Target, the biotin carboxyl carrier protein of acetyl-CoA carboxylase: MQQEELKELLAIFDQSTLTEFDLKDGTFELYFNKTAAARSQAGQVNNTGQTQAAEPTVEPTANTQTTTQQTVQSVQAQTTETAKETVAGTDIVSPIVGVVYLRPAPEKEDFKKVGDHVEAGEVVCIVEAMKVMNEITSDVSGEIVEVLVENEQVVEFDQPLFRVKEG

Starting design, an 85-residue minibinder: SFLASMIQRLAAAMFRILRRRLDERHYARFKREFARRWREFNRMPFDERSMRRFFFELLALFIRAASEKAAGGDRGVLRVDLDSQ

Predicted complex (target, then binder):
Amino acid sequence: MQQEELKELLAIFDQSTLTEFDLKDGTFELYFNKTAAARSQAGQVNNTGQTQAAEPTVEPTANTQTTTQQTVQSVQAQTTETAKETVAGTDIVSPIVGVVYLRPAPEKEDFKKVGDHVEAGEVVCIVEAMKVMNEITSDVSGEIVEVLVENEQVVEFDQPLFRVKEG
Amino acid sequence: SFLASMIQRLAAAMFRILRRRLDERHYARFKREFARRWREFNRMPFDERSMRRFFFELLALFIRAASEKAAGGDRGVLRVDLDSQ
């Protein structure tokens, strides 16, 4: 059983442009290499440390204007078109990969809409993963100013779902 | 289950790594393919065989997507540790 899947995966790797693939999870390791001697490490994992996240070399975008000032603001401000009225607030994010549902049932109203008040601990949506429904709650009280996802969208870990203006 | 947890960790790693590795076009394609497979899996019976097959399907998708046009000039190496945050 597993052999057929492993052979298929190896064929996919062999046809890819990758020359090395190394997946570890605890004591489990799957290691493919297009060089001749990949298996000499089968019994010992060289703990070469964490994947260094390449520091994103963020090119700071000058404001909407040509700034003659050398600004050392390593600005985080990702402006999407600087759509005036960047909506300030706290994001409610997904803790898992799954499918988001903005309402408790297809025939019901959404849990929350833009303009609604939310209290800390109140449910704003559901994320379903592997037949388990996870109610997503707000950590803060305030007003929903933006809904950042669509119903039945697949969302990823830490993906923003809602933006709440505190207070 | 243990296998379900491993699938979630793999999915998180796939998004984390491919977001940095792929340009915008290829990342969008990856997201659509992932979503399609995820929805199909959610409609299947929840058993060990289906979960194991899905895990391998995700690995295949990961390898294929990682070999697409890279934004950062990678050299064909993909290393992943699912235990890391």
């Amino acid at each position: 059983m597993q052999q057929e899947e492993l052979k298929e995966l190896l064929a996919i790797f062999d046809q890819s442009t990758l020359t090395e693939f190394d997946l570890k999870d605890g004591t489990f390791e799957l290691y493919f290499n297009k060089t001749a001697a990949a298996r000499s490490q089968a019994g010992q994992v060289n703990n070469t440390g964490q994947t260094q996240a390449a520091e994103p070399t963020v090119e700071p975008t000058a404001n909407t204007q040509t700034t003659t000032q050398q600004t050392v603001q390593s600005v985080q401000a990702q402006t999407t078109e600087t759509a005036k009225e960047t909506v300030a607030g706290t994001d409610i994010v997904s803790p898992i990969v799954g499918v988001v549902y903005l309402r408790p049932a297809p025939e019901k109203e959404d849990f929350k809409k833009v303009g609604d008040h939310v209290e800390a601990g109140e449910v704003v949506c559901i994320v379903e993963a592997m037949k388990v429904m996870n109610e997503i709650t707000s950590d803060v009280s305030g007003e929903i100013v933006e809904v950042l996802v669509e119903n039945e969208q697949v969302v990823e870990f830490d993906q923003p779902l809602f933006r709440v203006k505190e207070g | 289950s243990f296998l379900a947890s491993m699938i979630q960790r793999l999915a998180a790693a796939m998004f984390r790594i491919l977001r940095r590795r792929l340009d915008e076009r290829h990342y969008a394609r990856f997201k659509r393919e992932f979503a399609r497979r995820w929805r199909e899996f959610n409609r299947m019976p929840f058993d060990e065989r289906s979960m194991r097959r899905f895990f391998f399907e995700l690995l295949a998708l990961f390898i294929r997507a990682a070999s697409e046009k890279a934004a950062g000039g990678d050299r064909g190496v993909l290393r992943v540790d699912l235990d890391s945050q």

The site had two parts. Near the target's N-terminus, the binder's third helix lay against Leu9, Ile12, Phe13, Leu18 and Phe21, while its short strand paired with the target's Glu20 to Lys24. Farther along the target chain, Val97, Met130, Lys131 and Val154 met the binder's first two helices. Every structure and effect described here was computed by a prediction model, and none was measured.

The first step was p.Gly76Arg, and predicted binding held. Binder Gly76, in the loop leading into the strand, had made backbone hydrogen bonds with the target's Thr19 and Glu20. Arginine kept them and laid its side chain against Thr19, while binder Ala66 lost touch with target Leu18. The bonds here evidently did not require glycine. The starting design remained the parent.

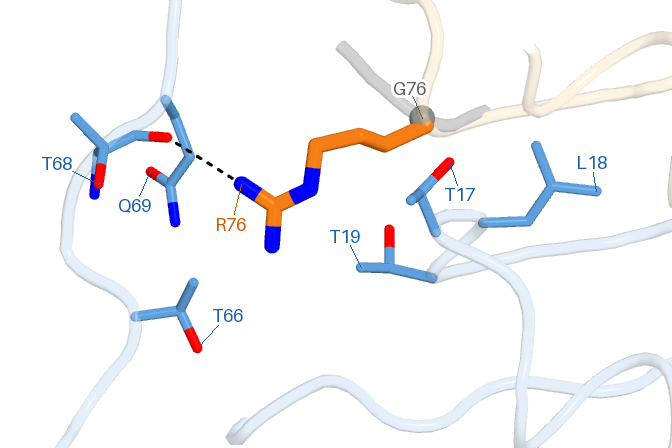
The p.Gly76Arg replacement near target Thr17, Leu18 and Thr19, with the old binder laid onto the new pose, the old residue gray, the new orange and the target's residues blue. The close-ups each come from a single predicted structure, whose polar contacts are dashed; the text counts only contacts that most of the models share.

With p.Arg39Lys and p.Asn42Arg together, both in the second helix, the binder was predicted to grip about as well as before. Lys39 reproduced the arginine's hydrogen bond to the backbone of target Glu152 and its contact with Val154. Arg42 gave up the asparagine's bonds to target Met130 and Lys131, instead touching Val99, hydrogen bonding to Tyr101 and forming a salt bridge with Glu128. This looked like an even trade, and it was not kept.

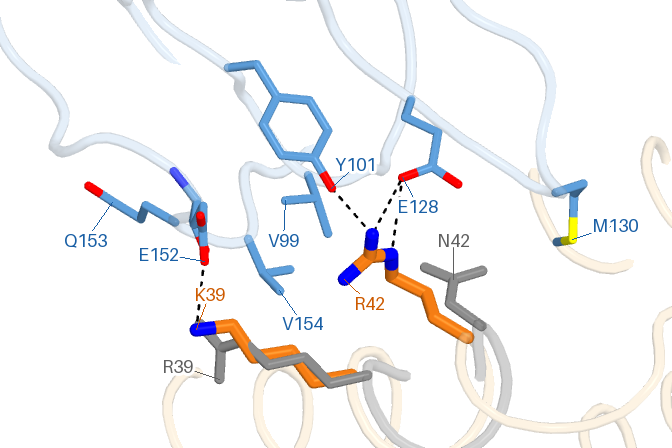
The p.Arg39Lys and p.Asn42Arg replacements with target Val99, Tyr101, Glu128, Met130, Glu152 and Val154.

Combining p.Asn42Arg with p.Gly76Arg was probably neutral too, according to the model. Binder Arg42 again exchanged the target's Met130 and Lys131 for Tyr101 and Glu128, and Arg76 again rested on Thr19 with its backbone bonds intact. The new salt bridge brought no apparent net benefit, and the parent stayed as it was.

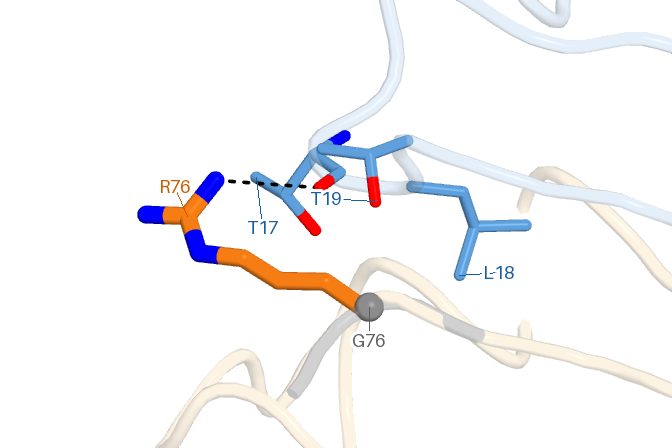
The p.Gly76Arg replacement beside target Thr17, Leu18 and Thr19.

Next came p.Leu10Val with p.Ser67Ile, and predicted binding worsened sharply. In the parent, Leu10 of the first helix only grazed target Leu23, while Ser67 of the third fitted against target Ser16 and Thr17 and bonded to the latter through its backbone. The variant could not be placed reliably on the target, so there were no new contacts to read. A branched isoleucine may have crowded that loop, or valine may have unsettled the first helix. The two could not be separated, and both were dropped.

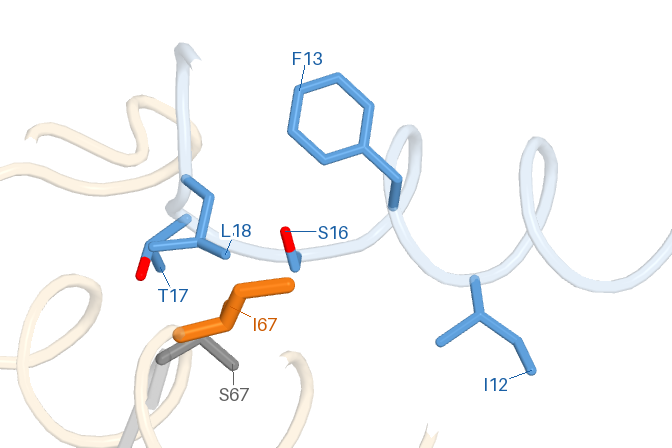
The p.Ser67Ile replacement near target Ile12, Phe13, Ser16, Thr17 and Leu18, with the variant laid onto the earlier design's pose.

With p.Phe56Tyr, the modelled grip was about the same. Phe56, in the binder's third helix, lay on target Glu5 and Leu9. Tyrosine kept both and reached Leu6, but farther along the helix Ile63 lost target Ile12 and Ala66 lost Leu18. Either aromatic ring seemed able to cover this patch, and phenylalanine stayed.

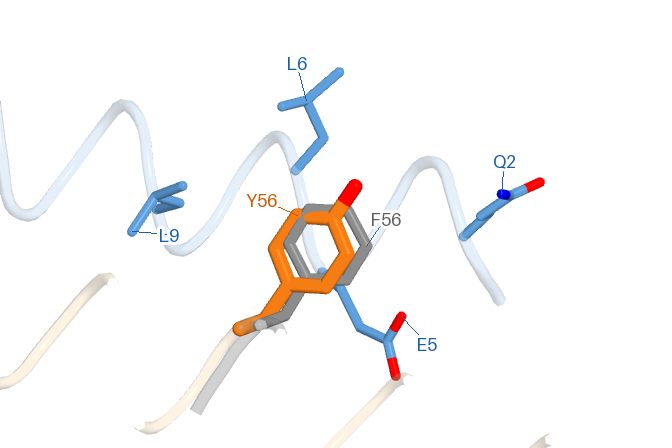
The p.Phe56Tyr replacement against target Gln2, Glu5, Leu6 and Leu9.

The pair p.Asp83Gly and p.Ser84Asn, in the binder's tail, came out as a probably neutral change in the predictions. Asp83 had hydrogen bonded to the backbone of target Gly26, at the price of sitting near the like charge of Asp25. Glycine removed both the bond and the repulsion, which may have cancelled out. Position 84 had no lasting contact as either serine or asparagine. Neither replacement was carried forward.

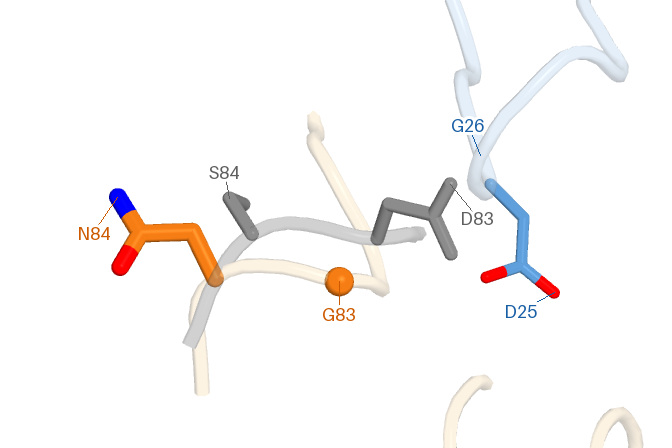
The p.Asp83Gly and p.Ser84Asn replacements near target Asp25 and Gly26.

For p.Arg21Gly with p.Asp83Tyr, predicted binding again held. Binder Arg21, in the first helix, had only brushed target Leu18, and glycine lost even that. Tyr83 lay against target Asp25 and Gly26 without a charge conflict. Elsewhere, binder Met6 gained target Phe28, while binder Arg19 lost its salt bridge to Glu156. Removing the acid from position 83 had once more come without a net gain, and the parent was unchanged.

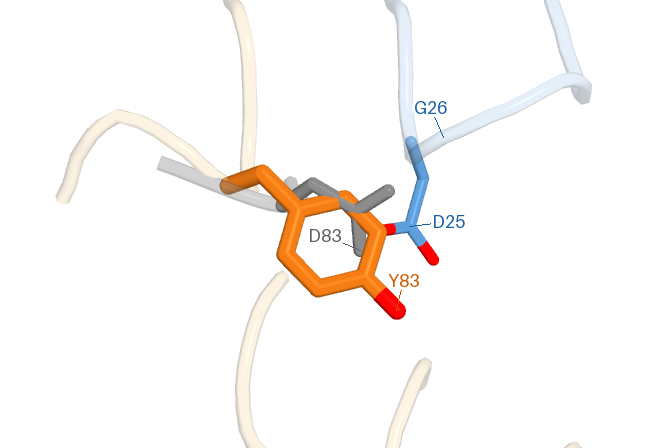
The p.Asp83Tyr replacement beside target Asp25 and Gly26.

With p.Phe34Leu and p.Asp83Glu, the binder was predicted to grip the target better. In the second helix, Phe34 had touched target Val97 and Val154, and the smaller leucine kept only Val154. Nearby, binder Trp38 traded target Ala129 for Val99, and Arg39 came to rest on Val99 and Glu152. Glu83 behaved much as the aspartate had, bonding to the backbone of target Gly26 and staying close to Asp25. The smaller residue at 34 may have let the helix settle differently, but neither replacement was tested alone. Both went into the new parent.

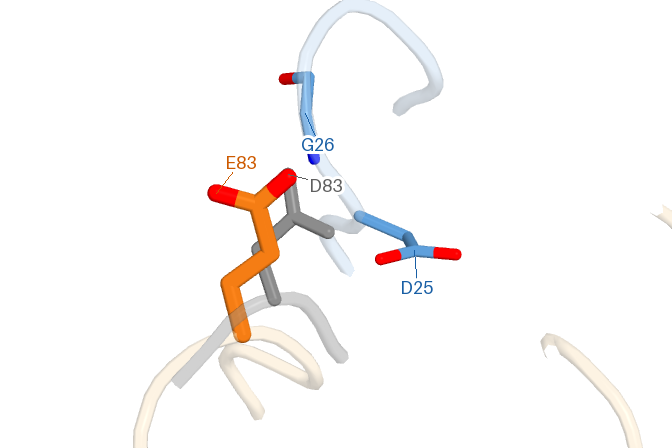
The p.Asp83Glu replacement beside target Asp25 and Gly26.

The following step, p.Met6Ile, was probably neutral for predicted binding. Methionine and isoleucine, at this position in the first helix, both leaned on target Asp25, and binder Val80 picked up target Leu23. An acidic neighbor presumably had little reason to prefer one hydrophobic side chain over the other. Methionine was retained.

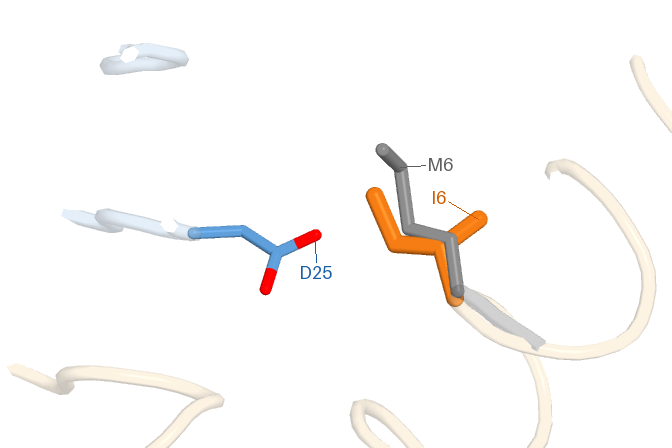
The p.Met6Ile replacement next to target Asp25.

One residue along came p.Ile7Glu, and computed binding held. Binder Ile7 rested on target Met130, and so did the glutamate. Its methylene groups could plausibly supply the contact while the charge pointed away, suggesting a partly exposed position. The parent kept its isoleucine.

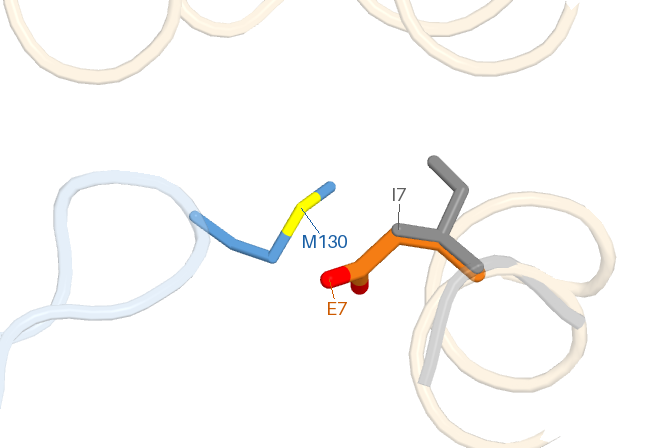
The p.Ile7Glu replacement next to target Met130.

With p.Ala60Gly, the modelled grip improved. Position 60, in the third helix, made only glancing contact with target Leu9 and Ile12 before and after. The gains lay elsewhere: binder Phe56 reached target Leu6, and Met44 made a backbone hydrogen bond to Lys131. Glycine usually costs helix stability, but losing the methyl group may have eased the fit against the target's helix. The local contacts did not really explain the result. This design became the parent.

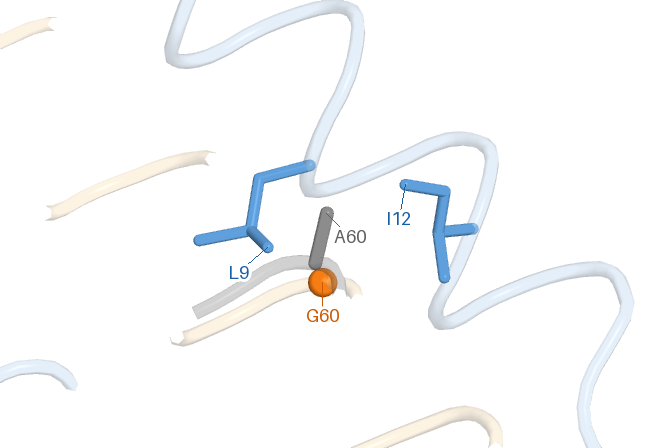
The p.Ala60Gly replacement facing target Leu9 and Ile12.

Then p.Asn42Ala gave what was predicted to be a much worse binder. In this parent, Asn42 lay against target Glu128 and hydrogen bonded to its backbone, rather than to that of Met130 as at the start. Alanine kept only the main-chain bond to target Lys131. The losses spread, with binder Phe15 and Leu34 leaving target Val154 and Trp38 leaving Val99. The short amide had apparently helped seat the second helix in this arrangement, and it was retained.

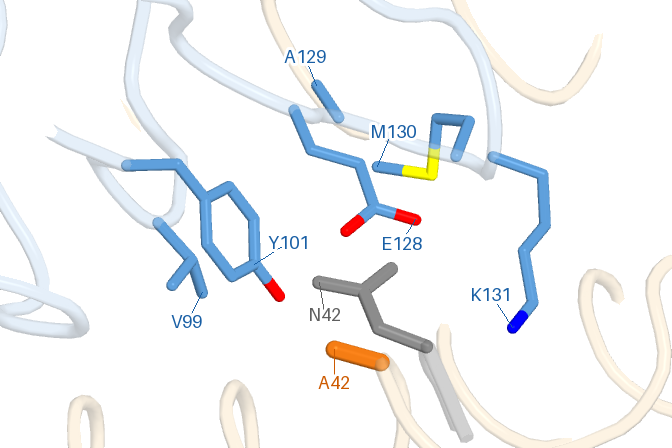
The p.Asn42Ala replacement among target Val99, Tyr101, Glu128, Ala129, Met130 and Lys131.

The next step was p.Arg21Asn, and predicted binding held. The binder's arginine had just skimmed target Leu18, and asparagine found no regular partner, although binder Arg53 gained a contact with target Glu5. As with the earlier glycine, position 21 appeared to contribute little. The parent stood.

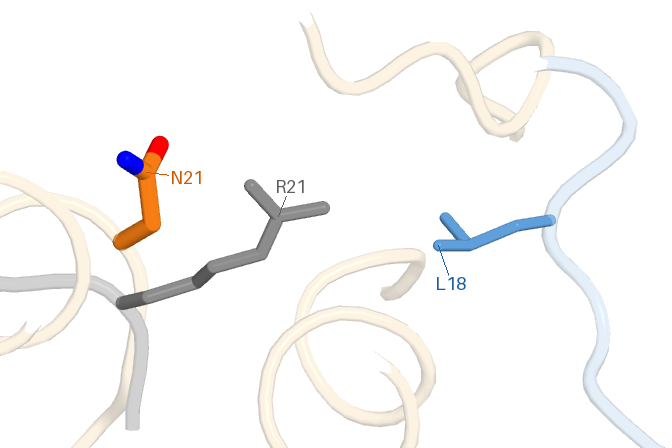
The p.Arg21Asn replacement near target Leu18.

With p.Asn42Arg on its own, the binder was predicted to grip far less well. Arg42 formed the familiar salt bridge with target Glu128 and hydrogen bond to Tyr101, but the bond to the Glu128 backbone was gone. Binder Arg39 also lost its hold on target Val99 and Glu152. Arginine had been tolerated at 42 in the starting background, where Asn42 was bonded differently and Arg39 had not yet settled onto Val99. I inferred that the improved parent had an arrangement to lose that the starting design lacked. Asparagine stayed.

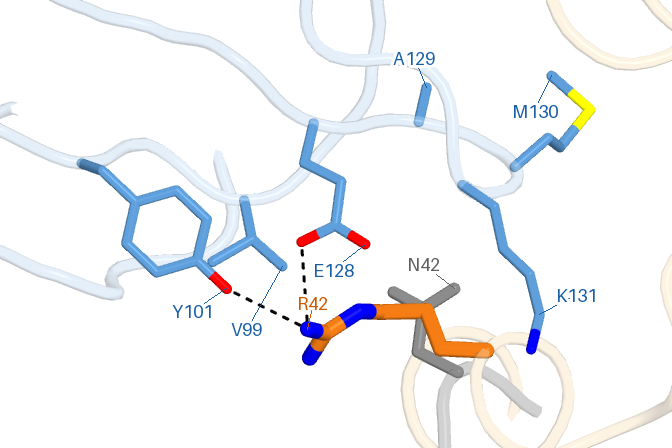
The p.Asn42Arg replacement among target Val99, Tyr101, Glu128, Ala129, Met130 and Lys131.

Pairing p.Asn42Arg with p.Phe46Ala also made for a much worse binder in the model. Arg42 again bridged to target Glu128 without bonding to its backbone, and binder Arg39 again lost its packing on Val99 and Glu152. Phe46, in the loop after the second helix, had covered target Met130 and Lys131, whereas alanine reached only Lys131. Since Arg42 alone had caused a large predicted loss, the cost of removing the ring remained unclear. Both replacements were discarded.

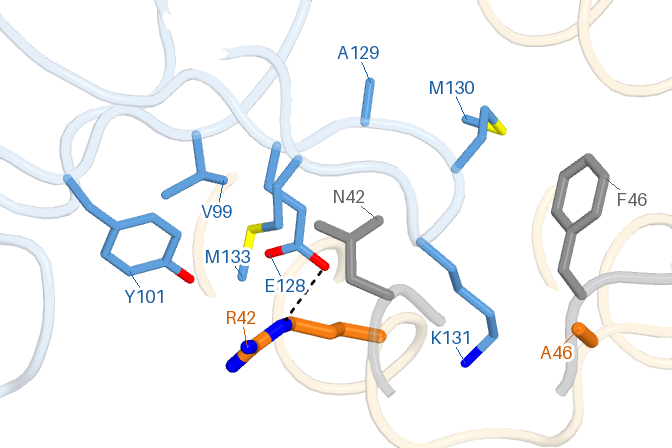
The p.Asn42Arg and p.Phe46Ala replacements with target Val99, Glu128, Met130, Lys131 and Met133.

With p.Arg9Tyr and p.Val80Ser, predicted binding worsened greatly. Arg9, in the first helix, had formed a salt bridge with target Asp25, which tyrosine could only lean against. In the strand, Val80 had paired backbone to backbone with target Asp22 and Lys24. Serine kept the Asp22 pairing and the contact with Leu23, but its link to the Lys24 backbone was no longer a main-chain bond. Binder Leu82 lost its pairing with Lys24 too, and Leu78 left target Leu18. New third-helix contacts with target Phe21, Leu30 and Phe32 did not compensate. Serine favors strands less than valine does, so fraying was plausible, but the lost salt bridge could equally have mattered. The parent was kept.

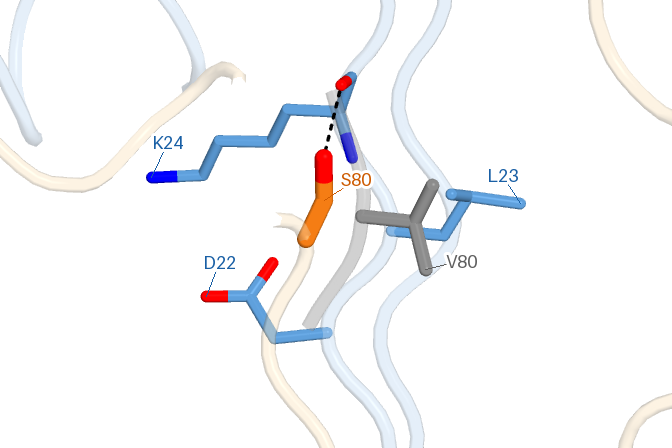
The p.Val80Ser replacement along target Asp22, Leu23 and Lys24, with the old binder laid onto the new pose.

The best design overall carried p.Phe34Leu, p.Ala60Gly and p.Asp83Glu. It was predicted to bind far better than the start, with a confidently modelled interface.

Its sequence: SFLASMIQRLAAAMFRILRRRLDERHYARFKRELARRWREFNRMPFDERSMRRFFFELLGLFIRAASEKAAGGDRGVLRVDLESQ

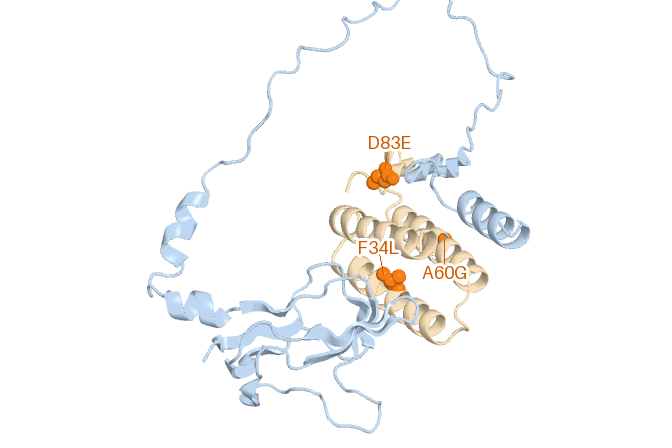
The whole final complex, with the target pale blue, the binder pale orange and the side chains that differ from the start shown as orange spheres.

For this target, the predictions favored a binder that covered both hydrophobic patches and paired with the exposed strand. Binder Phe56, Leu59, Ile63 and Leu78 supplied nonpolar surface for the patch around target Leu9, Ile12, Leu18 and Phe21, with glycine preferred to alanine at 60. Binder Leu34, Trp38, Phe41 and Phe46 covered the patch formed by target Val97, Val99, Met130 and Val154. Backbone bonds from binder residues 76 to 82 ran along target Thr19 to Lys24, and binder arginines 9, 19, 39 and 79 met target Asp25, Glu156, Glu152 and Glu20, although most of these contacts were never tested singly.

The clearest preference was for asparagine at binder position 42, bonded to the backbone of target Glu128. In the improved design, the predictions argued against both alanine and arginine there, even though arginine offered a salt bridge. They also disfavored Val10 combined with Ile67, and Tyr9 combined with Ser80. Binder positions 6, 7, 21, 76, 83 and 84 tolerated the replacements tried, and variants that removed the like charge near target Asp25 showed no predicted gain.